# Fitting a minibinder to Peptidase M52

A glycine, the one residue without a side chain, lay among the alanines and leucines of a largely helical site on Peptidase M52 from Streptosporangiaceae. A 75-residue minibinder was modelled against this site, and each variant was compared with the baseline, the best design up to that point. All structures and binding effects were computed rather than measured, and may be mistaken.

Target: MAGRTVVIGIGNDCRGDDAAGLEAVRLLAAAVPAHVTVALSRGDPAGLVETWTGAGLAVVVDAAASGAPPGTVHRYRETPAEPGPGLPARSPPTGTHSAGLAEAVGLGRVLGRLPRELVVYGIEGADFAVGAAMTPVVARATQRVAALVAGRITSRSPLSLDDPLPPV

Starting binder: SSKENAGKIYNFGDKTMTYKQFQILILAFIENGSIDKEKSEEELKELVKEALTDQNLEPTDEHVDDAVVFIMELR

The predicted pose of the binder on its target:
Amino acid sequence: MAGRTVVIGIGNDCRGDDAAGLEAVRLLAAAVPAHVTVALSRGDPAGLVETWTGAGLAVVVDAAASGAPPGTVHRYRETPAEPGPGLPARSPPTGTHSAGLAEAVGLGRVLGRLPRELVVYGIEGADFAVGAAMTPVVARATQRVAALVAGRITSRSPLSLDDPLPPV
Amino acid sequence: SSKENAGKIYNFGDKTMTYKQFQILILAFIENGSIDKEKSEEELKELVKEALTDQNLEPTDEHVDDAVVFIMELR
């Protein structure tokens, strides 16, 4: 058996679109089986490693601030069998918690505490102001990512998270 | 209309979800292939019942009707 599945939302509810990762995970929690662990995080490296240790699959959702159009969804994949100085396929260019996540991956690799498979979604934000509500374009992207992740986790295909992102 | 359902809370035994969470569940069924959103209204009712049952969520007529309204609006 491939081990447990964990889904981690990273963010800050007090800073507008920085809530996107937290909201995506809150939304998808109702749509995944009870044995799937759902967690919220502030992006601290030790906490991320602790949360994903022993997982067969960890899915992380975070906001991004890279200059891409708001609502753009970034995805990349990491496995322990593919070592390298950076993330293997595509990193979110600047996730709002990308330094903590990168540090968690580095720490997990050194400690042998990476999940067997790690997938990271970054949702490009528009407005990160303190007290702002999430913007409509980011809210729509957040809902799309929540449905995508929940659908792929509940798919019977073990390769479903490798599929291209559906068009908008 | 799906606007009339905003603010609803759905009960599945001891599990609850908001209408927004229910929409995400239906979208997940579309994404994982359990529901083909282009089917007829009557076929969609059956697919929704089956998808909910496969997730151990006992469907009511309200669940099924609200889901089909939402799916039809996606088309």

## Helix 1 and its surroundings

Predicted affinity after L27M, E31K and D54E was greatly reduced. Binder L27 had rested on target A147, E31 had met target L148 and G151 and formed a salt bridge with R152, and D54, in helix 2, had grazed target R156. The variant could not be placed reliably. The charge reversal was a plausible cause, but it was not isolated here.

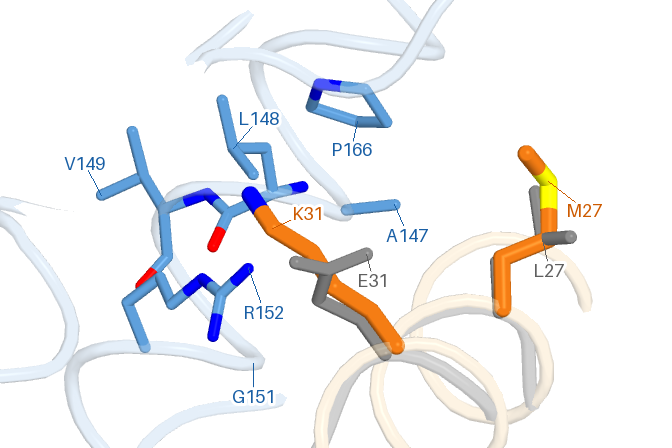
E31K and L27M are laid onto the earlier pose near target A147, L148 and R152, with old side chains gray, new ones orange and target residues blue. Here and below, any dashes link polar atoms that lie close in one sampled model; only those that persist from model to model count as bonds in the text.

The Q21L variant showed far poorer predicted binding. Binder Q21 had hydrogen-bonded to the backbone of target R26 while touching target L27 and A30. Leucine cannot make that bond, which may explain why no dependable complex emerged.

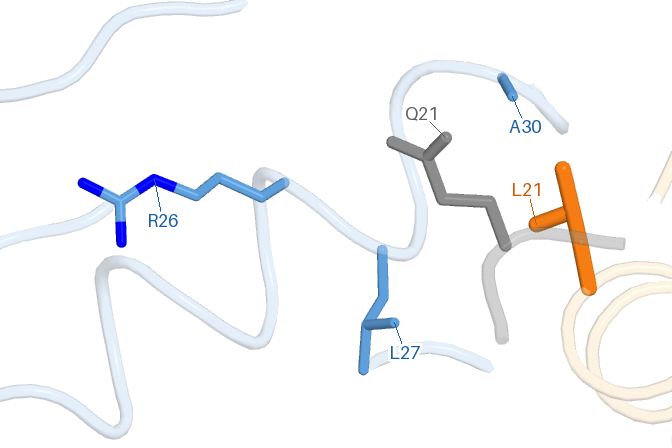
Q21L is shown with target R26, L27 and A30.

Once N32I was made, the modelled interaction was severely undermined. Binder N32 had nestled against target G151 and S155 and hydrogen-bonded to T154. Isoleucine left the binding mode uncertain, suggesting that a branched hydrocarbon was a poor substitute for the polar amide.

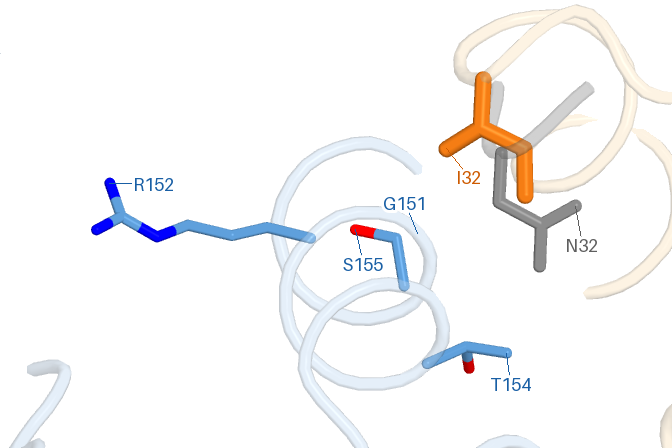
N32I is shown with target G151, R152, T154 and S155.

L27F rendered the binder much less sticky toward the target in the prediction. The leucine had lain on target A147, whereas phenylalanine gave no convincing fit. Its rigid ring was perhaps too bulky for this spot.

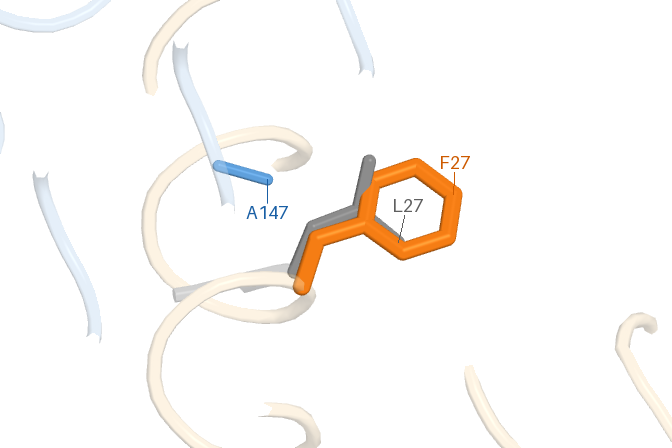
L27F is shown with target A147.

## Helix 3, away from the contact face

Judged against the baseline, M72L conferred essentially no change in predicted binding. Neither side chain kept a steady contact with the target, and the edit was not retained.

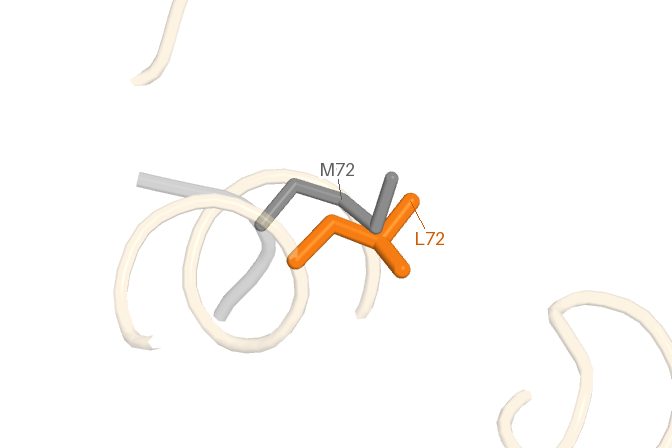
M72L is shown with no target residue close enough to draw.

## Helix 1 and strand 2

Modelling suggested that, upon A28L, E31D and N32V, the binder lost much of its affinity. Binder A28 had sat against target A150, and leucine may have crowded it. However, the variant also shortened the acid that had paired with target R152 and removed the amide that had bonded to target T154. No reliable arrangement was found, and the blame could not be divided.

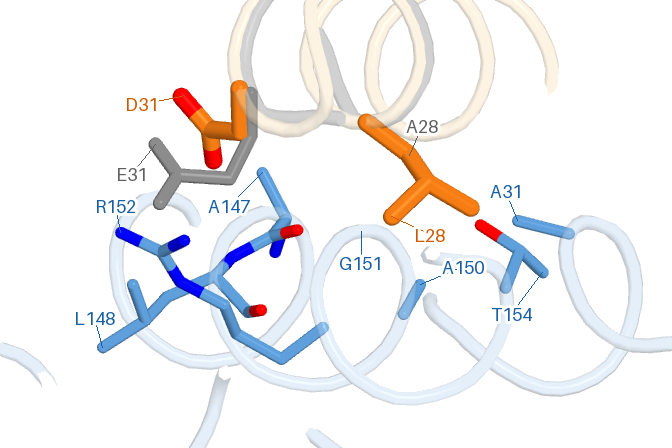
E31D and A28L are laid onto the earlier pose near target L148, A150, G151 and R152.

Computed affinity after M17L, A28H and E31Y fell sharply. Binder M17, on strand 2, had touched target A30. The other edits put rings where alanine had met target A150 and glutamate had paired with target R152. Crowding or the missing charge could have mattered, but the variant's placement was too uncertain to tell.

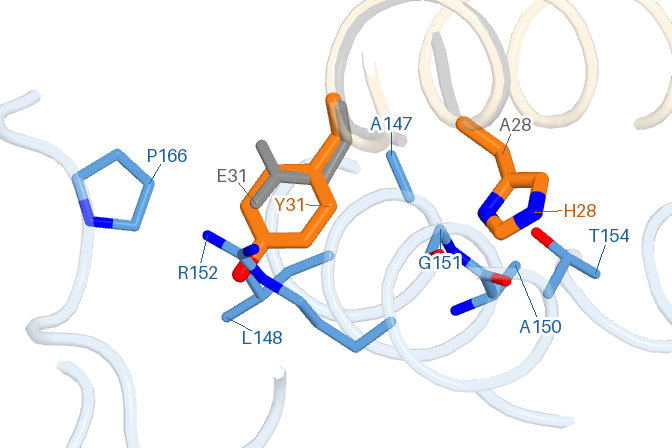
A28H and E31Y are laid onto the earlier pose near target A147, L148, A150 and R152.

The T16R variant showed better predicted binding and became the baseline. Neither threonine nor arginine at this strand 2 position held a lasting contact with the target, so the contacts did not explain the gain.

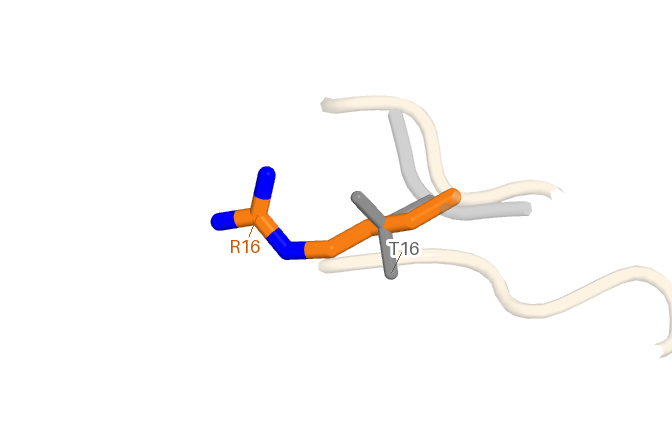
T16R is shown with no target residue near enough to draw.

Once A28G, H63Q and R75Q were added, the modelled interaction was greatly strengthened, and all three joined T16R in the baseline. Where binder A28 had pressed on target A150, glycine only brushed A147, A150 and G151. Binder positions 63, in helix 3, and 75, at the chain's end, had no steady target contact before or after.

Elsewhere, binder K15 moved its hydrogen bond from the backbone of target A30 to that of V32. Binder M17 reached target A31, and binder N32 gained a bond to the backbone of target G151, while binder Q21 and I24 lost some packing. Removing a methyl group may have let helix 1 settle more favorably, although no variant tested A28G alone.

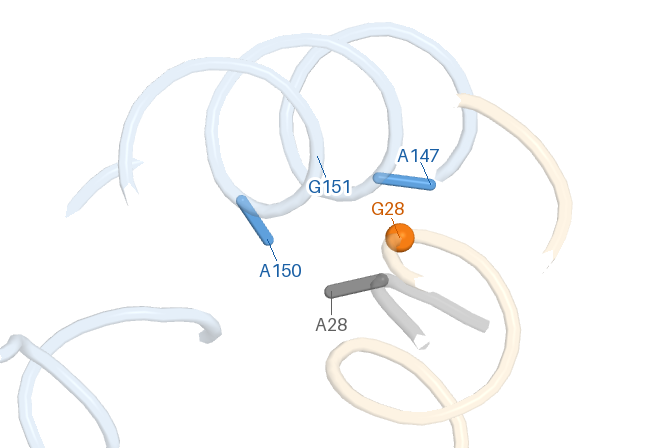
A28G is shown with target A147, A150 and G151.

## The target's loops and the helices beside them

Together, K15R, F29Y and N32T were predicted to make the binder far less sticky. Binder R15 bonded to the backbones of target A30 and A31 as well as V32, and Y29 skimmed target T154 as F29 had. Binder T32 still touched target G151 but lost the asparagine's hydrogen bonds to G151 and T154 and its contact with S155. Those losses offered the likeliest explanation.

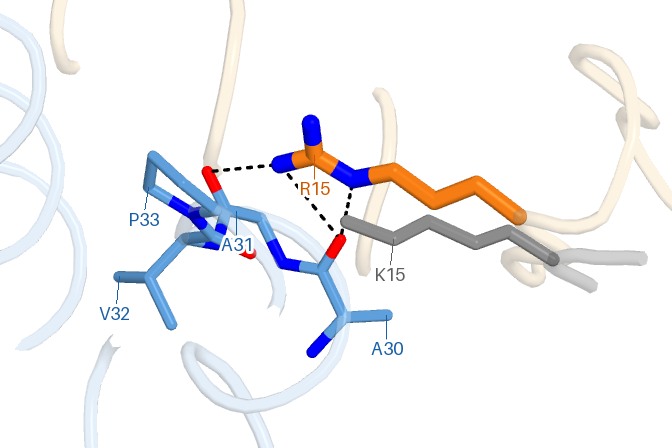
K15R is shown with target A30, A31, V32 and P33.

Compared with the baseline, Q55E conferred greatly diminished predicted binding. Binder Q55, in helix 2, had leaned on target T154 and hydrogen-bonded to its backbone. Glutamate kept the packing but lost the bond, probably because a carboxylate cannot donate a hydrogen to a backbone carbonyl.

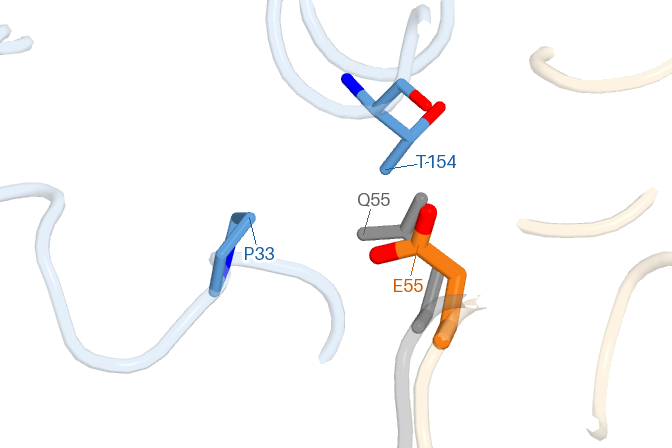
Q55E is shown with target P33 and T154.

Modelling indicated that, upon R16V, I24N and L27E, the binder suffered a large loss of affinity. In the baseline, binder R16 lightly touched target A30, I24 lay against target L27, Q143 and A146, and binder L27 covered target A147. The variant had no trustworthy docked position. Polar groups on this mostly nonpolar patch were a likely cause, though removing the arginine may have contributed.

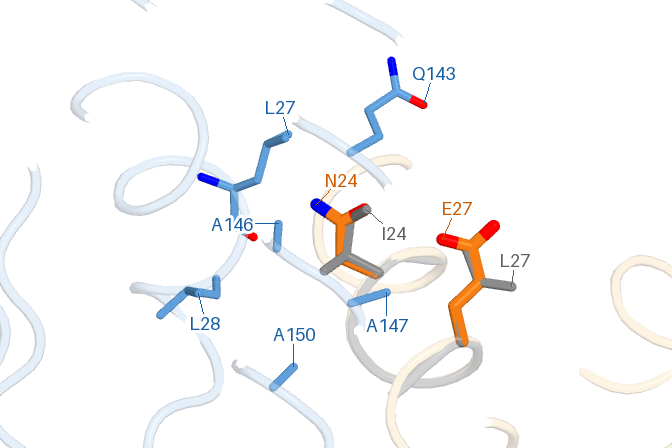
I24N and L27E are laid onto the earlier pose near target L27, Q143, A146 and A147.

Predicted affinity after Q55N was about unchanged, and the baseline kept its glutamine. Asparagine contacted target T154 and S155 and bonded to the backbone of S155 instead of T154. Binder N32 and S34 also gained hydrogen bonds to target R156 and S157, respectively. Beside Q55E, this suggested that a neutral amide mattered more than side-chain length.

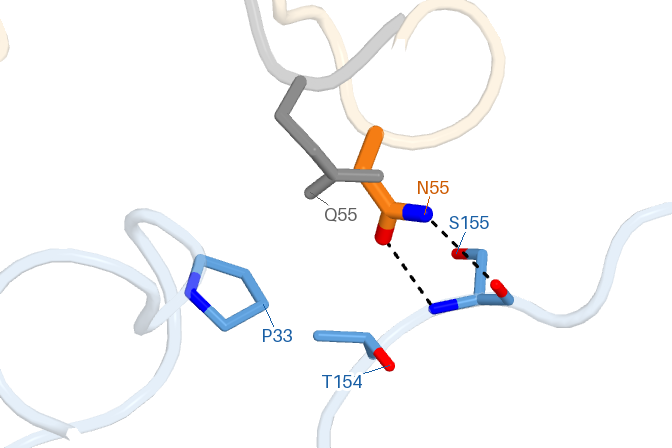
Q55N is shown with target P33, T154 and S155.

The variant with K15R alone showed essentially unchanged predicted binding and was not adopted. Arginine again added bonds to the backbones of target A30 and A31, while binder M17 lost its contact with A31. Extra hydrogen bonds thus brought no evident gain. The result also pointed to F29Y, N32T or the combination as the cause of the earlier loss.

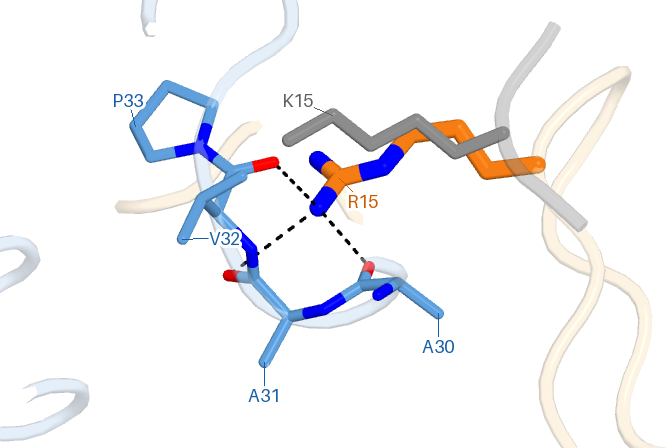
K15R is shown beside target A30, A31, V32 and P33.

Once E31K was made alone, the computed interaction was weakened. In this baseline, binder E31 rested on target A147 and L148, without its original salt bridge. Lysine kept the L148 contact and exchanged A147 for target P166. A positive charge may have been unwelcome near the arginines of this target helix.

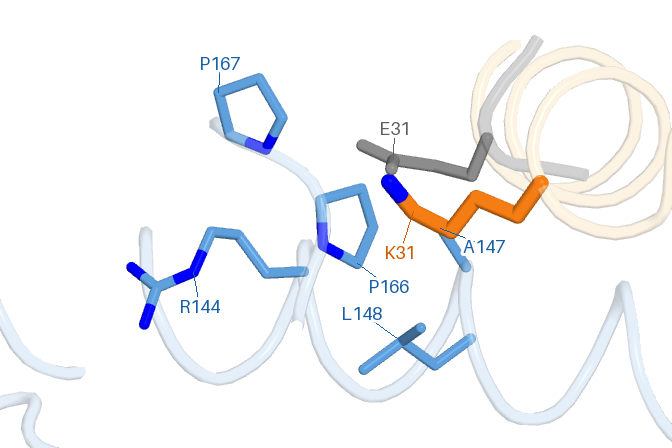
E31K is shown with target R144, A147, L148 and P166.

## The whole interface

The best design carried T16R, A28G, H63Q and R75Q. Its interface was modelled with confidence, and it was predicted to bind far better than the starting binder.

Final binder: SSKENAGKIYNFGDKRMTYKQFQILILGFIENGSIDKEKSEEELKELVKEALTDQNLEPTDEQVDDAVVFIMELQ

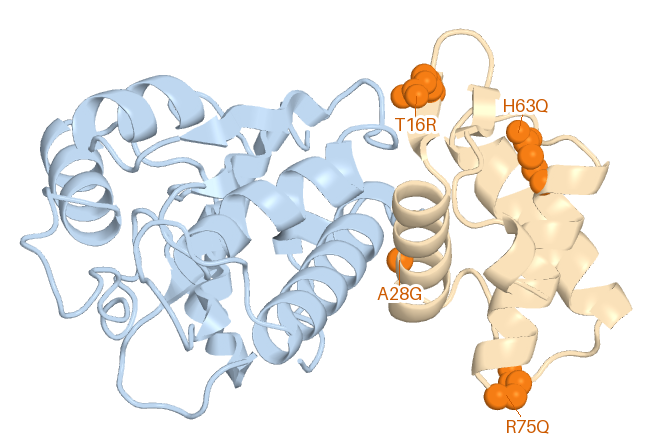
The final complex is shown with the target pale blue, the binder pale orange and the side chains that differ from the start as orange spheres.

The predictions favored a helix with moderately sized aliphatic side chains, binder I24 and L27, against target L27, A146 and A147. Binder M17, K20 and L25 added packing, though none was tested alone. Glycine at binder position 28 belonged to the best combination, and arginine at 16 helped for reasons the contacts did not reveal.

Around that core, the predictions favored neutral amides able to bond to the target's backbone: glutamine at binder position 21, asparagine at 32, and either at 55. They accepted lysine or arginine at 15 and preferred glutamate to lysine at 31. They argued against hydrophobic replacements at 21 or 32, phenylalanine at 27 and glutamate at 55. Less certainly, because those edits came in groups, they also disfavored bulk at 28 and polar side chains at 24 and 27.